Q: A tryptophan flanked by isoleucines and glutamates marks this largely helical site on the target, LYR motif-containing protein 2 from Pyroglyphidae, or possibly one domain of it.

Target: MSRRRLQDNTLSLFHFIRRQRTLSLYRQFFRLIQKIDNKQQRMEIRNWIREEFYNMKHITDKELIDMNLTRGNNALKELENFLRQSHAFKD

Starting antibody Fv: VH: EVQLQQSGAELVKPGASVKLSCTASGFTFTFSSMHWVKQRPEQGLEWIGRIRLGTGSTKYDPKFQGKATITADTSSNSAYLQLSSLTSEDTAVYYCSRYSVFSGSDYWGQGTLVTVSA VL: DIQMTQSPSSLSASLGGKVTITCKASQDIDEFLAWYQHKPGKGPRLLIHYAKNLEPGIPSRFSGSGSGRDYSFSISNLEPEDIATYYCLQSNNGWTFGGGTKLEIK

Co-folded model of the target and the binder:
Amino acid sequence: MSRRRLQDNTLSLFHFIRRQRTLSLYRQFFRLIQKIDNKQQRMEIRNWIREEFYNMKHITDKELIDMNLTRGNNALKELENFLRQSHAFKD
Amino acid sequence: EVQLQQSGAELVKPGASVKLSCTASGFTFTFSSMHWVKQRPEQGLEWIGRIRLGTGSTKYDPKFQGKATITADTSSNSAYLQLSSLTSEDTAVYYCSRYSVFSGSDYWGQGTLVTVSA
Amino acid sequence: DIQMTQSPSSLSASLGGKVTITCKASQDIDEFLAWYQHKPGKGPRLLIHYAKNLEPGIPSRFSGSGSGRDYSFSISNLEPEDIATYYCLQSNNGWTFGGGTKLEIK
């Protein structure tokens, strides 16, 4: 393997790991969204989440990626807490 | 209850920039956004853009791209509208509005008059 | 971007009467449409959200309907306090206001 290939694998591993974390976060949001009974709220949150993750596709800066993942996890927690308190959960 | 307080009236010269503020009191939820709206006399209401308070992400009406910059400071529950390269067409009242998906309601500031005069 | 066409631009009606205002979107907005009342010197006031849902504290003489691209707003039993400019707002993709309807009562 060339030296360039080793460096490329390191960058690829970083982005692969962050990509997997991003997909996991998106799936967790999707599961929560499906539990919302109110159609207006469900569609609005779905559109919100799709826009935010679409915008993240263009980000390559490591620190910005990590910051957005942290903000996303906090938003997921807030959504879950809100739905639990409002008794909006189906389960 | 959420209340929105906007900064005071501005008298500015053409070519200058101005930065308006909007401060929310009360609870702020991550799935909330701050919107900015322009009202010129006889022209009705125009949406400028919004910032999502949890992520800082912005969206603008194409007419205001390059003219307006929206920022937020979550530690002070404030959002800001900066207008650049001011002309007489920028003379208007500027409103901020907070929208939250889960409350189903919005809140509006009192408006800030910006007057651009030579 | 989504364009909103609001009709008419002005109305004159009698006390106790009924008026209807329409908004047409350039594309389907999935009922993400609101109706606002705006009086000089005050911020806009939300009357109806999601096409037909009356806000708390708003009298039932205000009503909204529609779907897809075509939406209507009505005020029955007009009162002097209803003198204002009314706007539709789509919120499906960004915000777009209609051009407004100035209501006068004679």
């Amino acid at each position: 393997m060339s030296r360039r290939r080793l460096q490329d694998n390191t960058l690829s591993l970083f982005h692969f790991i962050r990509r997997q974390r991003t997909l996991s976060l998106y799936r967790q949001f999707f599961r929560l969204i499906q539990k919302i009974d109110n159609k207006q709220q469900r569609m609005e949150i779905r559109n919100w989440i799709r826009e935010e993750f679409y915008n993240m596709k263009h980000i390559t800066d490591k620190e910005l990626i990590d910051m957005n993942l942290t903000r996303g996890n906090n938003a997921l927690k807030e959504l879950e807490n809100f739905l639990r308190q409002s008794h909006a959960f189906k389960d | 209850e959420v209340q929105l307080q906007q900064s005071g009236a501005e008298l500015v010269k053409p070519g200058a920039s101005v930065k308006l503020s909007c401060t929310a009191s009360g609870f702020t939820f991550t799935f909330s956004s701050m919107h900015w709206v322009k009202q010129r006399p006889e022209q009705g209401l125009e949406w400028i853009g919004r910032i999502r308070l949890g992520t800082g992400s912005t969206k603008y009406d194409p007419k205001f791209q390059g003219k307006a910059t929206i920022t937020a400071d979550t530690s002070s529950n404030s959002a800001y509208l900066q207008l650049s390269s001011l002309t007489s067409e920028d003379t208007a009242v500027y409103y901020c509005s907070r929208y939250s998906v889960f409350s189903g309601s919005d809140y509006w500031g009192q408006g800030t008059l910006v007057t651009v005069s030579a | 971007d989504i364009q909103m066409t609001q009709s008419p631009s002005s109305l004159s009606a009698s006390l106790g009467g009924k008026v209807t205002i329409t908004c047409k979107a350039s594309q389907d907005i999935d009922e993400f449409l609101a109706w606002y009342q705006h009086k000089p010197g005050k911020g806009p006031r939300l009357l109806i959200h999601y096409a037909k849902n009356l806000e708390p504290g708003i009298p039932s003489r205000f009503s909204g309907s529609g779907s897809g691209r075509d939406y209507s707003f009505s005020i029955s039993n007009l009162e002097p306090e209803d003198i204002a400019t009314y706007y539709c707002l789509q919120s499906n993709n960004g915000w777009t206001f209609g051009g407004g309807t100035k209501l006068e009562i004679k």

How should I read the results?

A: Every structure is computed, and each effect on binding comes from calculation rather than experiment. H: and L: mark the binder's heavy and light chains, each numbered sequentially. Unprefixed residues, like that tryptophan, W48, are the target's.

Q: What does H:G54W do in CDR-H2?

A: It brings a large predicted gain and becomes the current lead. Glycine only grazes R71. Tryptophan packs against F29, E52, F53, M56, R71, G72 and A75, and hydrogen-bonds with R71 and the N68 backbone. Its broad ring probably fills a partly hydrophobic pocket that glycine leaves empty.

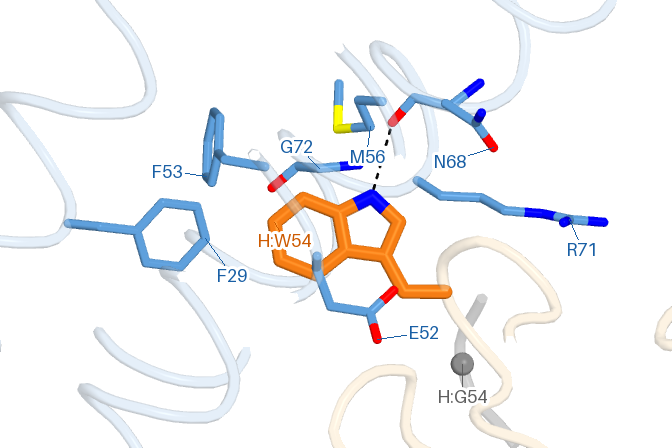
H:G54W near F29, F53, M56 and R71, with the old side chain gray, the new one orange and target residues blue. Here and below, any dashes link polar atoms that lie close in one sampled model; a bond that most other predictions lack is treated as absent in the text.

Q: And H:W54I with H:V101P, in CDR-H3?

A: Predicted affinity is much lower. H:I54 reaches only A75, while H:P101 keeps valine's packing on E44, I45 and W48 but loses a backbone hydrogen bond to Q41. The vacated pocket is the likelier cause, suggesting that hydrophobicity alone cannot replace the ring.

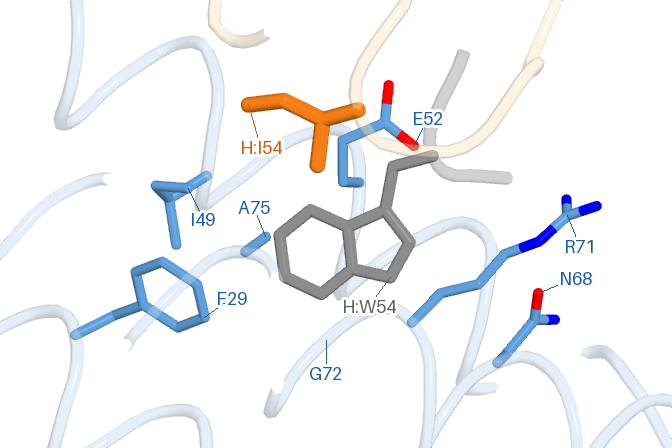
H:W54I with F29, E52, R71 and A75.

Q: How does H:F31G, in CDR-H1, fare with H:W54D?

A: The pair is predicted to be strongly deleterious. No reliable pose emerges, so the new contacts are unknown. H:F31 normally rests against F29, W48, I49 and A75, and removing both rings plausibly strips away much of the hydrophobic contact.

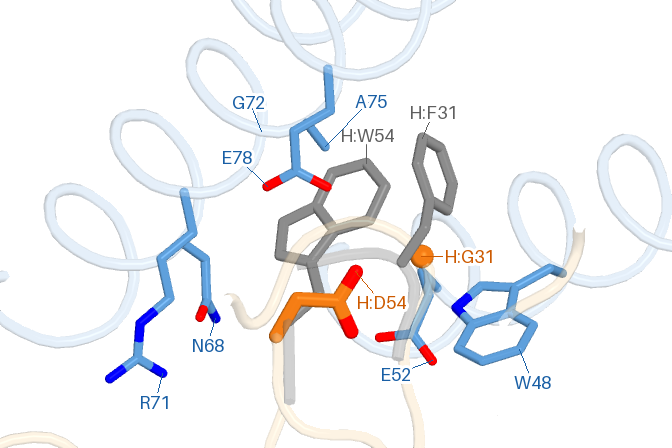
H:W54D and H:F31G laid onto the earlier pose, near W48, E52, R71 and A75.

Q: What about H:R52N, L:F32I and L:Y50W?

A: Together they give a large predicted loss. H:N52 hydrogen-bonds to E52 but gives up arginine's salt bridges with E51 and E52. In CDR-L1, L:I32 trades M43 for E44, while in CDR-L2, L:W50 keeps tyrosine's contacts. Losing a positive charge beside two glutamates may matter, though no mutation is isolated.

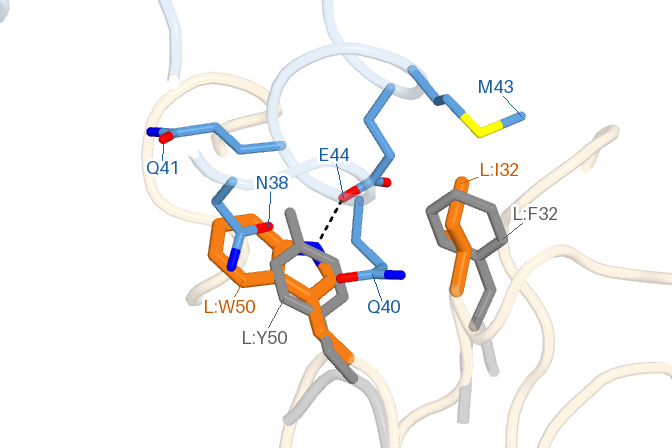
L:Y50W and L:F32I with N38, Q40, Q41, M43 and E44.

Q: Suppose the round combines H:F31G, H:L53P and H:W54I?

A: Predicted affinity falls sharply. H:G31 only brushes W48, H:I54 scarcely reaches R71, and H:P53 loses leucine's faint contact with R71. The missing rings probably dominate, although proline could also distort the loop.

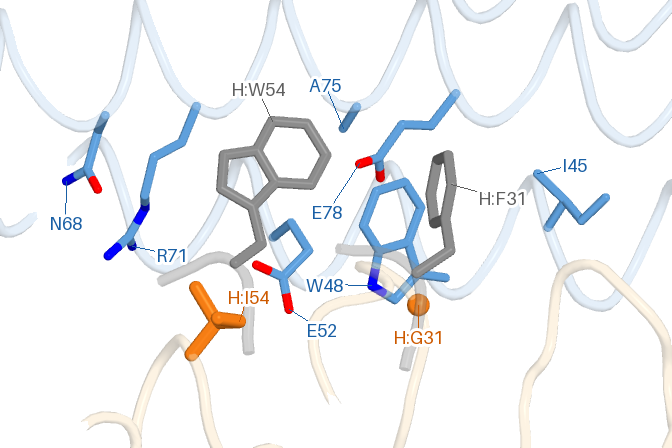
H:W54I and H:F31G near I45, W48, R71 and A75.

Q: What comes of H:F29Y with L:D30N?

A: This is predicted to be beneficial, and both mutations join the current lead. H:Y29 lies against E78 as phenylalanine does, and L:N30, like aspartate, just skims Q40 and M43. These unchanged contacts do not explain the gain.

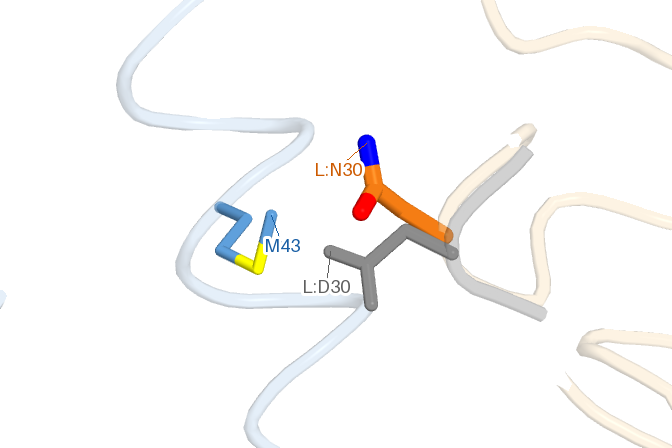
L:D30N beside M43.

Q: How about H:F31Y with H:S57D?

A: The predicted loss is large. The pose shifts, with H:Y31 meeting E44, I45 and W48 and leaving F29, I49, A75 and E78. In CDR-H2, H:D57 loses serine's hydrogen bond to N55. The hydroxyl may suit phenylalanine's hydrophobic niche poorly, or nearby E52 may repel the aspartate.

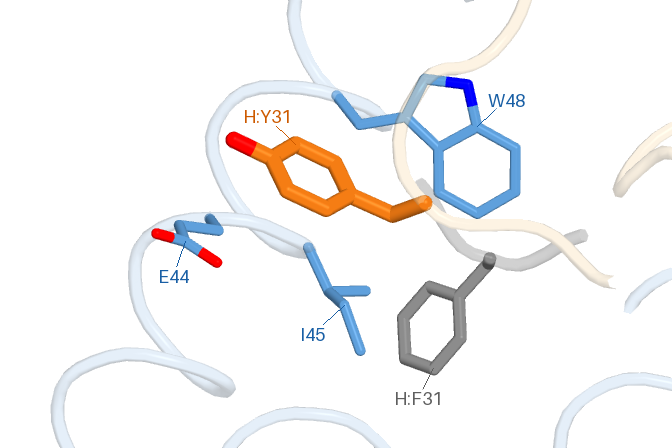
H:F31Y with E44, I45 and W48, the old binder laid onto the new pose.

Q: What happens with H:R50Y, H:Y99T and L:Y50K?

A: Predicted affinity is far lower. H:Y50 remains marginal at E51, as arginine is. In CDR-H3, H:T99 barely reaches W48, and L:K50 keeps only Q40. Both replaced tyrosines offer packing surface and a hydrogen bond to E44, so their removal is a plausible cause.

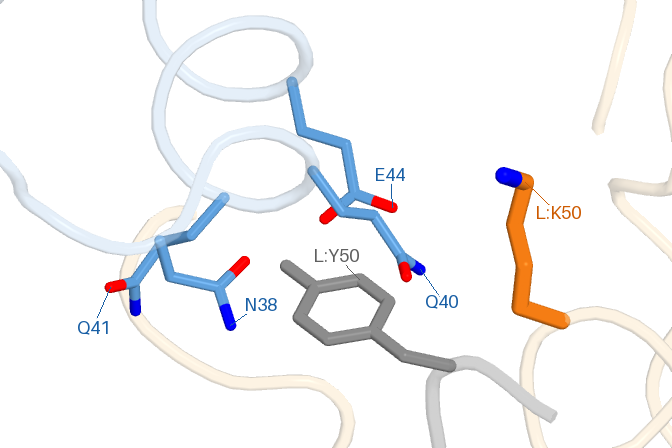
L:Y50K with N38, Q40, Q41 and E44.

Q: And H:Y29M, H:V101P and H:F102L together?

A: They yield a predicted gain, and all three enter the current lead. H:M29 still packs on E78, and H:P101 keeps valine's contacts, this time including the Q41 bond. H:L102 retains E78, L79 and F82 but gives up I45 and Q41. Proline might stiffen CDR-H3 favorably, but the contacts offer no clear explanation and credit cannot be divided.

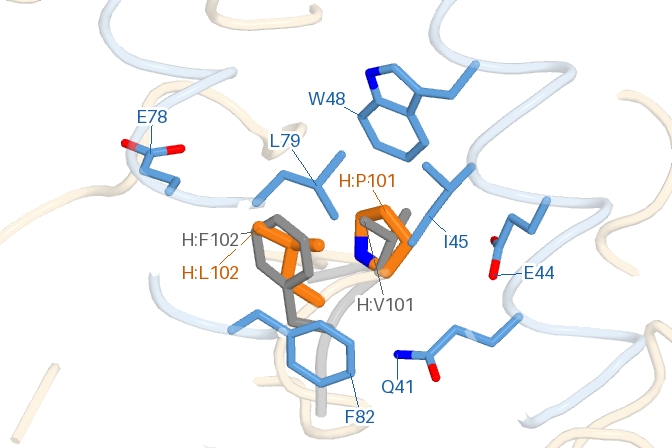
H:F102L and H:V101P with Q41, I45, W48, L79 and F82.

Q: What do L:F32L and L:Y50T do?

A: They are predicted to be deleterious. L:L32 leaves M43 and E44 and hardly reaches Q40. L:T50 keeps Q40 but loses N38, Q41 and the E44 hydrogen bond. The smaller side chains seem unable to span this patch.

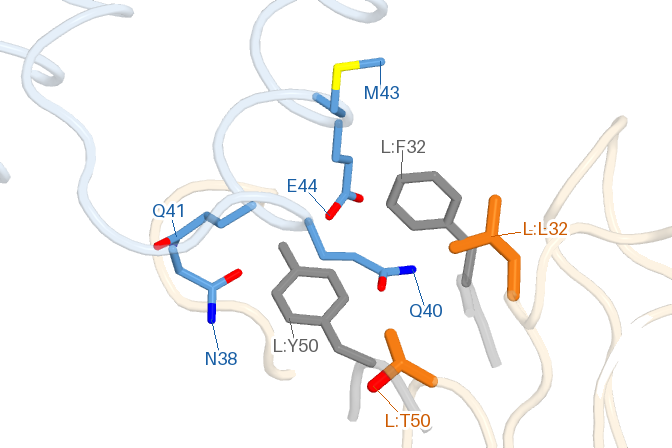
L:Y50T and L:F32L with N38, Q40, Q41, M43 and E44.

Q: What about H:L53F alone?

A: Predicted affinity is about the same, so leucine stays. Either side chain only grazes R71, leaving the ring little to pack against. Neighboring residues gain polar contacts with E52, without apparent benefit.

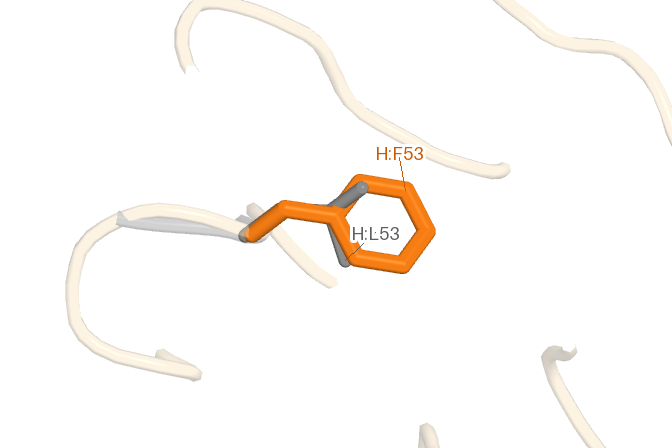
H:L53F, with no target residue close enough to be drawn.

Q: And H:R52K?

A: It is predicted to be neutral and is not carried forward. Lysine preserves the packing on W48 and E52 and the salt bridge with E51, suggesting that either long, positive side chain serves.

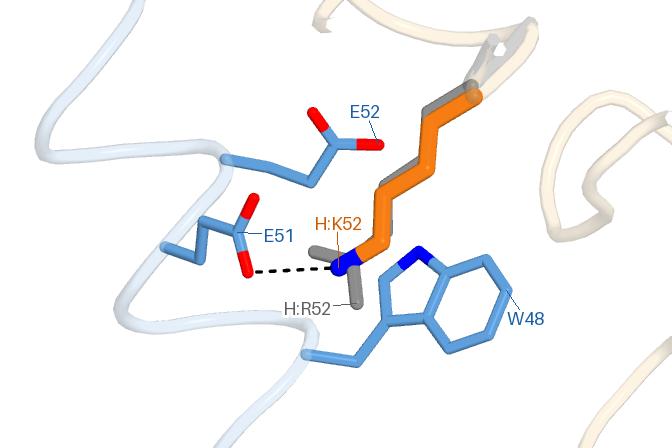
H:R52K with W48, E51 and E52.

Q: How does H:R50Q fare?

A: There is no appreciable predicted change, and the current lead stands. Arginine is only at the fringe of E51, and glutamine makes no lasting contact, so this charge appears dispensable.

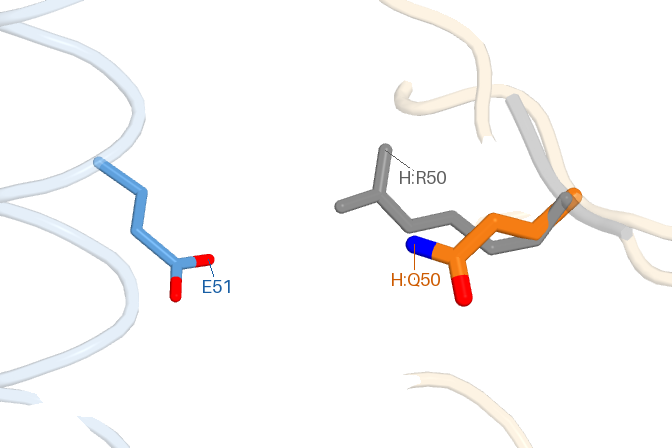
H:R50Q beside E51.

Q: What follows from H:R50I, H:Y99N and L:Y50R?

A: The result is a large predicted loss. H:I50 has no stable contact, and H:N99 loses E44 and only brushes W48. L:R50 forms a salt bridge with E44 but leaves N38 and Q41. That charge pair apparently cannot offset replacing both tyrosines.

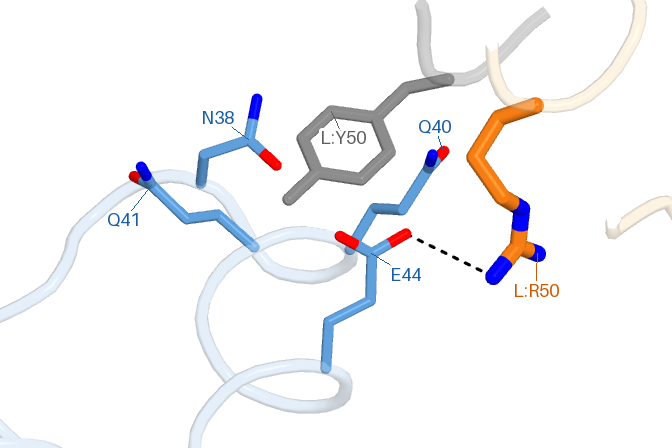
L:Y50R with N38, Q40, Q41 and E44.

Q: And H:F31P, H:S32D and H:S33G?

A: These are predicted to be strongly deleterious. H:P31 keeps W48 and A75 but loses I45, I49 and the backbone hydrogen bond to E78, which proline, lacking an amide hydrogen, cannot donate. H:D32 and H:G33 both lose touch with W48. CDR-H1 seems to loosen as a whole, since H:M29 and H:T30 also shed contacts.

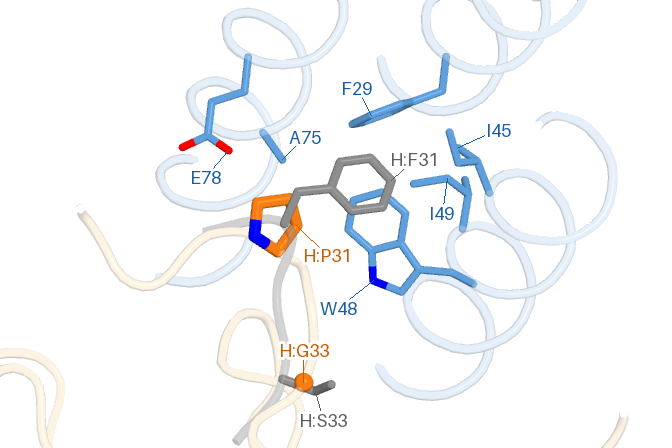
H:F31P and H:S33G near I45, W48, I49, A75 and E78.

Q: Which design is best overall?

A: The one from round nine, carrying H:F29M, H:G54W, H:V101P, H:F102L and L:D30N. Its predicted affinity is far higher than the starting design's, and its modelled interface is confident.

Final Fv: VH: EVQLQQSGAELVKPGASVKLSCTASGFTMTFSSMHWVKQRPEQGLEWIGRIRLWTGSTKYDPKFQGKATITADTSSNSAYLQLSSLTSEDTAVYYCSRYSPLSGSDYWGQGTLVTVSA VL: DIQMTQSPSSLSASLGGKVTITCKASQDINEFLAWYQHKPGKGPRLLIHYAKNLEPGIPSRFSGSGSGRDYSFSISNLEPEDIATYYCLQSNNGWTFGGGTKLEIK

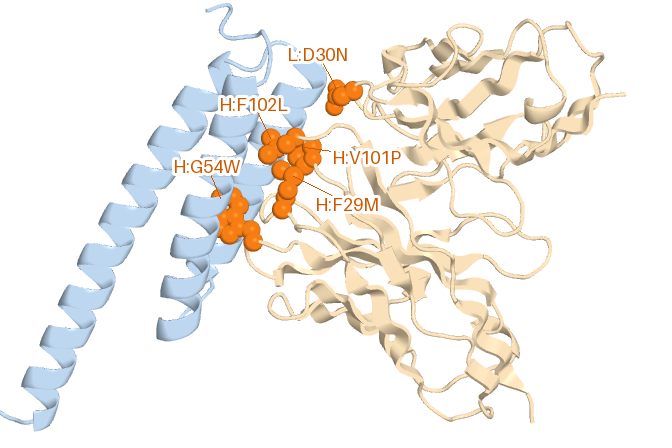
The final complex, with the target pale blue, the binder pale orange and side chains that differ from the start as orange spheres.

Q: What does this target want from a binder?

A: Most clearly, the predictions favor tryptophan at H:54, filling the pocket around F29, F53, M56 and R71. They also favor H:F31 against W48, I49 and A75, and a long positive side chain at H:52 beside E51. H:Y99 and L:Y50 supply rings and hydrogen bonds at E44, with L:F32 alongside. Nonpolar H:P101 and H:L102 cover I45, W48, L79 and F82. Apart from H:54, the support for these preferences comes mostly from combined mutations.

H:50 and H:53 tolerate the single changes tried. The predictions argue against shrinking H:31 or H:54, or exchanging the aromatics around E44 for smaller or charged residues, and they suggest caution with H:Y31 and H:D57.